A surface that mixes charged side chains, exposed backbone and small nonpolar patches poses a chemical problem: a binder has to cover the greasy parts while compensating each polar group it takes away from water. The target here, a bacterial polyketide cyclase, presents such a surface across helix, strands and loops, and the binder is a nanobody. All the structures and shifts in binding described below come from computation, not experiment.

Target sequence: MKRIGLLLIMVSVSMLQASETKVENVLNGYMNAWAEHNISKIDSYYNQNVIWYDLPSDTTTKGKKEVTKAITDAFMAYVPDMYWVKTGDVFVSGNTITYEWTYGGTFSGLWGKTKITNKKFSIKGISTTTVDENGKIIAQKDYYDLYGFQTQLGL

Starting nanobody: QVQLQESGGGLVQAGGSLRLSCAASGSIKGLYMTGWYRQAPGKQRELVAAILSNGHTIYANSVKGRFTISRDNAANTVYLQMNSLKPEDTAVYYCNVQTGKSGTLRKTYWGQGTQVTVSS

At the start, the binder's Tyr32 in CDR1 and Leu52 and Ile58 in CDR2 gather around target Tyr83. CDR3 lies along target Glu36, His37, Asn38 and Pro80, while the framework reaches target residues including Glu24, Val85 and Thr87. Each mutant is made from the best design so far, the incumbent, and compared with it. Replacements are always in the binder.

## Mutant 1: position 98 in CDR3

The replacement p.Gln98Leu is strongly favored by the calculation. Glutamine only grazes Ala35 on the target's helix, whereas leucine rests against it. An alanine methyl group offers an amide nothing to bond with, so a nonpolar neighbor is plausibly the better match.

Elsewhere, binder His56 now packs against and hydrogen-bonds to target Tyr83, and binder Thr108 bonds to target Asn32. Binder Asn54, Ile58 and Ser102 lose their packing against target Lys120, Val85 and Pro80, respectively. Leu98 is carried forward.

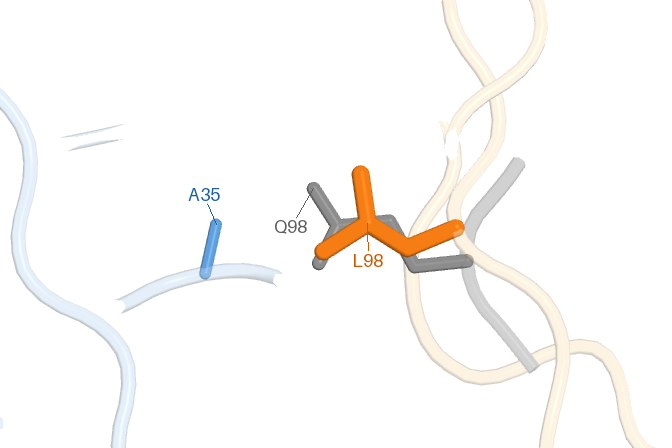
The p.Gln98Leu replacement beside target Ala35, with the old side chain in gray, the new one in orange and the target in blue. Dashes in these pictures mark polar contacts in a single prediction; the text counts only contacts that most of the models share.

## Mutant 2: position 98 again

The calculation disfavors p.Leu98Tyr. Tyrosine keeps the contact with target Ala35 and adds a hydrogen bond to target Asn32, but binder Thr108 loses its own bond to that residue. Binder Ile58 also regains target Val85. The new hydrogen bond is thus a swap, and it may not repay the cost of drawing a hydroxyl out of water. Leu98 stays.

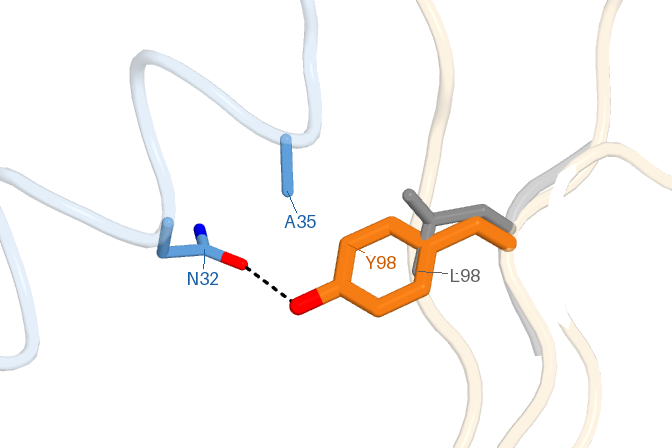
The p.Leu98Tyr replacement with target Asn32 and Ala35.

## Mutant 3: positions 104 and 106 in CDR3

Made together, p.Thr104Leu + p.Arg106Asn are strongly disfavored. In the incumbent, Thr104 hardly meets the target, but Arg106 lies against target Glu36 and His37, pairs backbone to backbone with Glu36, and hydrogen-bonds to His37 and the backbone of target Pro80.

The mutant cannot be placed reliably on the target, so there are no new contacts to read. Losing arginine's reach is the likelier cause, although this pair cannot separate the two effects. The incumbent stands.

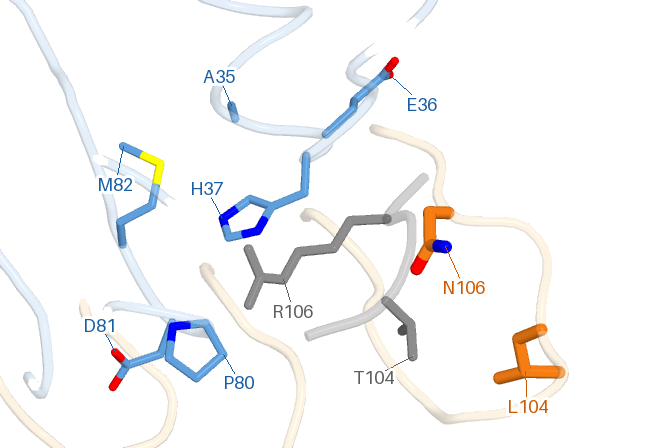
The p.Thr104Leu + p.Arg106Asn mutant laid onto the incumbent's pose, near target Ala35 to His37 and Pro80 to Met82.

## Mutant 4: position 58 in CDR2

With p.Ile58Leu, the design is disfavored. Isoleucine packs against target Tyr83, and leucine extends that contact to target Val85, Thr87 and Thr102. Meanwhile, binder His56 loses both its hydrogen bond and its packing with Tyr83. Moving the side chain's branch point appears to disturb a useful neighbor, which shows why touching more of the target need not improve predicted binding. Ile58 is kept.

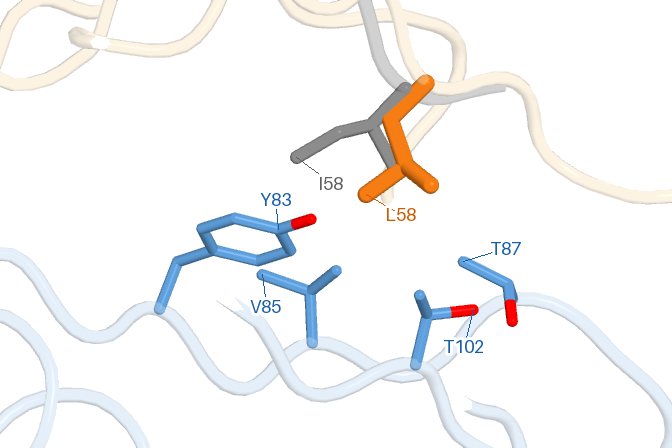
The p.Ile58Leu replacement among target Tyr83, Val85, Thr87 and Thr102.

## Mutant 5: position 52 in CDR2

The calculation strongly favors p.Leu52Phe. Both side chains sit against target Tyr83, but phenylalanine offers a flat, rigid face that probably suits the tyrosine ring better.

The rest of the loop may share in the gain. Binder Asn54 acquires a hydrogen bond to the backbone of target Gly105, its own backbone bonds to target Lys120, and binder His56 settles against that lysine. Phe52 joins Leu98 in the incumbent.

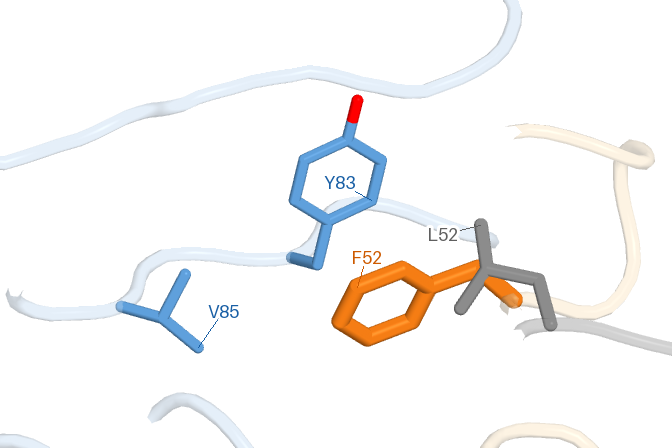
The p.Leu52Phe replacement with target Tyr83 and Val85.

## Mutant 6: position 104 in CDR3

The replacement p.Thr104Tyr is neither favored nor disfavored. Like threonine, tyrosine only brushes target Glu36 and His37, so its ring seems to have little to lean on. Binder Ser102 recovers its contact with target Pro80, without evident benefit, and the incumbent keeps Thr104.

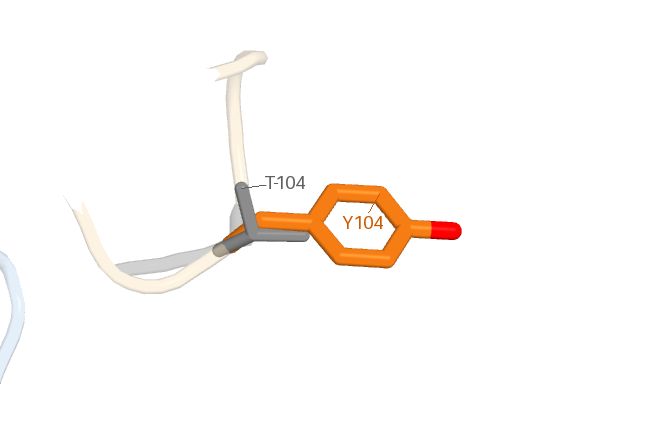
The p.Thr104Tyr replacement, with no target residue near enough to draw.

## Mutant 7: position 55 in CDR2

The calculation is indifferent to p.Gly55Glu. Neither residue makes lasting contact with the target, and the added carboxylate presumably stays in water. Neighboring binder Asn54 picks up packing against target Lys120, but predicted binding is about the same. Gly55 remains.

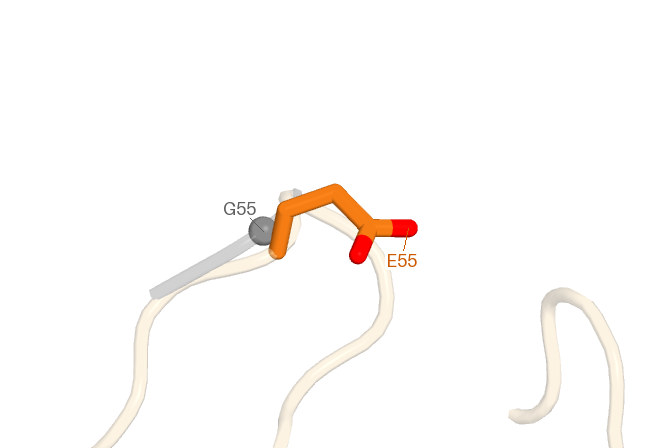
The p.Gly55Glu replacement, with no target residue close enough to appear.

## Mutant 8: position 105 in CDR3

For p.Leu105Tyr, the calculation shows no clear preference. Leucine lies against target Asn38, and tyrosine spreads over target His37 as well. Covering more of this polar loop may gain about as much in packing as it costs in displaced water. Leu105 is retained.

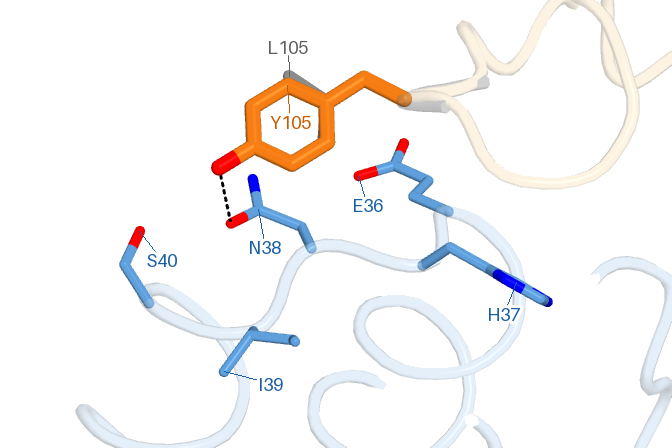
The p.Leu105Tyr replacement along target Glu36, His37, Asn38, Ile39 and Ser40.

## Mutant 9: position 53 in CDR2

The p.Ser53Arg mutant is strongly disfavored. Serine just reaches target Asp81, so an arginine might be expected to form a salt bridge there, yet it holds no steady contact with the target at all. The contacts do not explain so large a loss. One possibility is that a long, charged side chain fits poorly between binder Phe52 and Asn54. Ser53 stays.

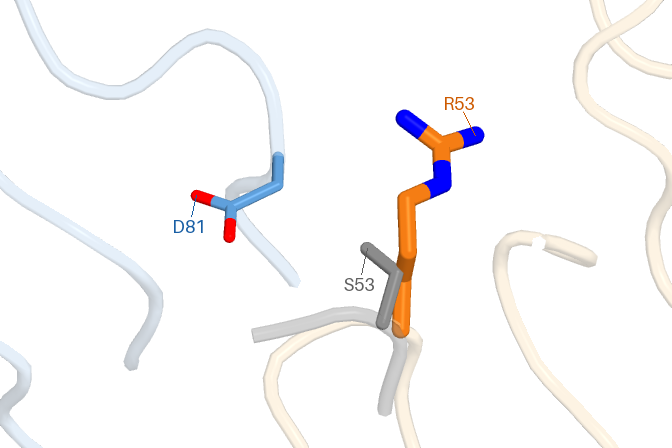
The p.Ser53Arg replacement near target Asp81.

## Mutant 10: position 106 in CDR3

Reversing a charge with p.Arg106Glu is strongly disfavored by the calculation. The incumbent's arginine hydrogen-bonds to the backbones of target Ala35 and Pro80, pairs its main chain with that of target Glu36, and lies along Glu36 and His37. With glutamate, no trustworthy binding arrangement emerges.

A carboxylate cannot donate hydrogen bonds to backbone carbonyls and may be repelled by Glu36. Taken with mutant 3, this suggests that the site needs a long hydrogen-bond donor. Arg106 is kept.

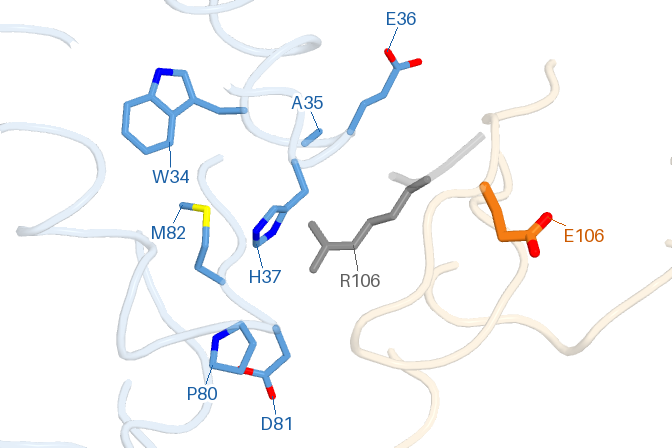
The p.Arg106Glu mutant laid onto the incumbent's pose, near target Trp34 to His37 and Pro80 to Met82.

## Mutant 11: position 108 in CDR3

The replacement p.Thr108Ser comes out about level with the incumbent. Threonine at this stage hydrogen-bonds to target Glu36, while serine makes no persistent contact. That bond is apparently worth little, as is common where water can take over as the partner. The incumbent is unchanged.

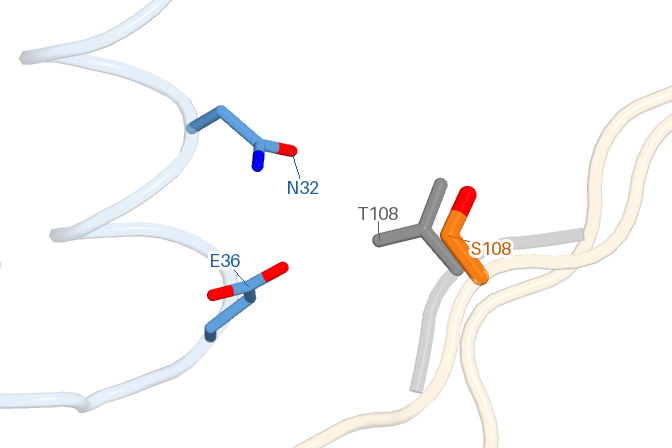
The p.Thr108Ser replacement with target Asn32 and Glu36.

## Mutant 12: positions 98 and 104 in CDR3

The calculation favors p.Leu98Trp + p.Thr104Leu. Where Leu98 meets only target Ala35, tryptophan stretches along the helix over Asn32, Ala35 and Glu36. Leu104, like threonine, merely skims target Glu36 and His37. The gain comes despite some losses: binder Gln44 and Thr108 give up hydrogen bonds to target Asn28 and Glu36, respectively, and binder Arg106 no longer packs against target His37.

The contacts point toward the indole, a broad and mostly nonpolar surface without the polar tip of glutamine or tyrosine. Neither replacement is tested alone, however, so the credit belongs to the pair. Both are carried forward.

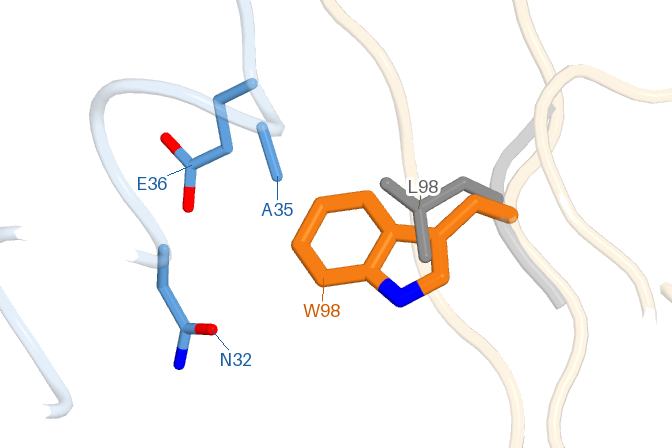
The p.Leu98Trp replacement with target Asn32, Ala35 and Glu36.

## Mutant 13: position 54 in CDR2

The replacement p.Asn54His is strongly disfavored. Asparagine hydrogen-bonds to the backbone of target Gly105 and uses its own backbone to bond to target Lys120. Histidine keeps the Lys120 bond and packs against that residue, but loses the link to Gly105. Binder Ile58 also leaves target Thr102, while binder Arg106 regains target His37. The ring probably cannot place a donor where the small amide does. Asn54 remains.

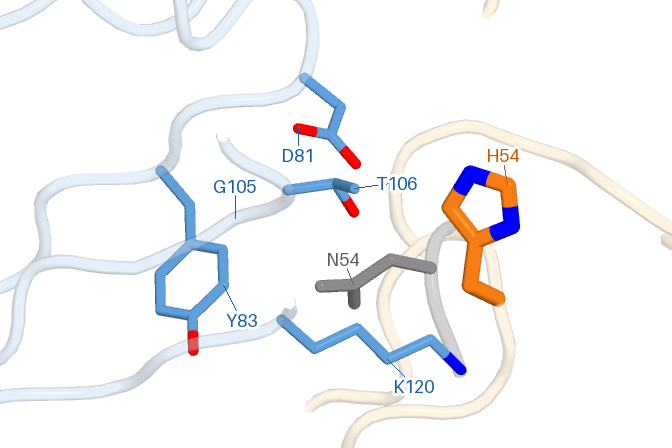
The p.Asn54His replacement among target Asp81, Tyr83, Gly105, Thr106 and Lys120.

## Mutant 14: position 54 again

With p.Asn54Lys, the design is disfavored by the calculation. The main-chain bond to target Lys120 survives, but the bond to target Gly105 is again missing, and binder His56 loses contact with target Phe121. Two different side chains now share the same loss, which supports a role for the Gly105 bond. Lysine's flexibility may be why it costs less than histidine. The incumbent holds.

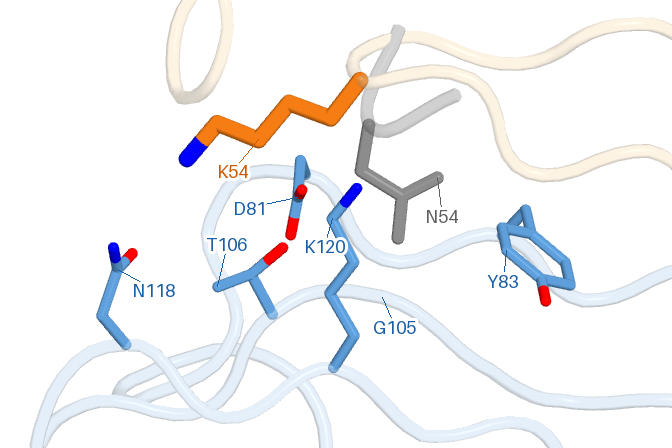
The p.Asn54Lys replacement among target Asp81, Tyr83, Gly105, Thr106, Asn118 and Lys120.

## Mutant 15: position 104 in CDR3

The calculation finds little to choose between p.Leu104Phe and the incumbent. Both side chains make only glancing contact with target Glu36 and His37. As with tyrosine earlier, a ring seems to find nothing useful at this edge of the interface, and Leu104 stays.

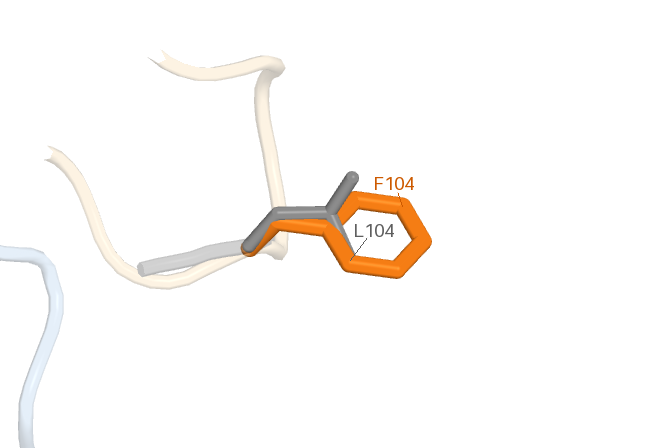
The p.Leu104Phe replacement, with no target residue near enough to show.

## The resulting design

The best design overall is mutant 12, which differs from the start by p.Leu52Phe + p.Gln98Trp + p.Thr104Leu. The calculation strongly favors it over the starting nanobody, and its interface is predicted with confidence.

Final nanobody: QVQLQESGGGLVQAGGSLRLSCAASGSIKGLYMTGWYRQAPGKQRELVAAIFSNGHTIYANSVKGRFTISRDNAANTVYLQMNSLKPEDTAVYYCNVWTGKSGLLRKTYWGQGTQVTVSS

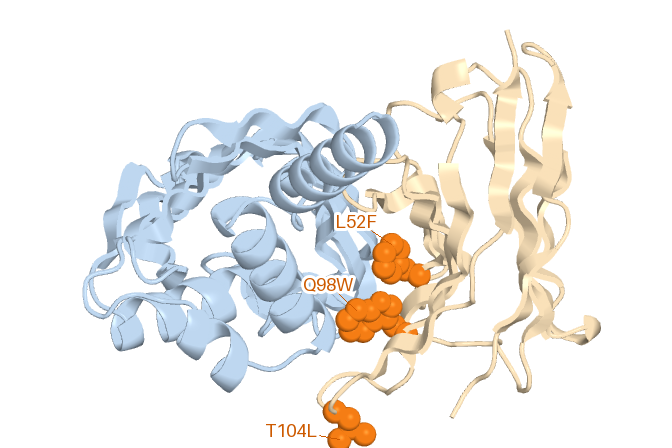
The whole final complex, with the target in pale blue, the binder in pale orange and the side chains that differ from the start as orange spheres.

## What this target wants from a binder

The predictions favor largely nonpolar packing in two places. Target Tyr83 is best served by an aromatic phenylalanine at binder position 52, with His56 and Ile58 alongside. The target's helix around Ala35 prefers leucine to glutamine or tyrosine at binder position 98, and tryptophan there, in company with Leu104, does better still.

They also favor keeping the polar side chains that reach the target's backbone: binder Asn54 for target Gly105, and binder Arg106 for target Ala35 and Pro80. Binder Tyr32, Gln44, Leu47 and Asn61 contribute to the modelled interface too, but their preferences are untested.

The single replacements tried at binder positions 55, 104, 105 and 108 make little predicted difference. The ones to avoid are arginine in place of the small Ser53, leucine at 58, histidine or lysine at 54, and an acid at 106. On this surface, the predictions favor added packing when it leaves Asn54 and Arg106 bonded to the target's backbone and keeps the binder's grip on target Tyr83.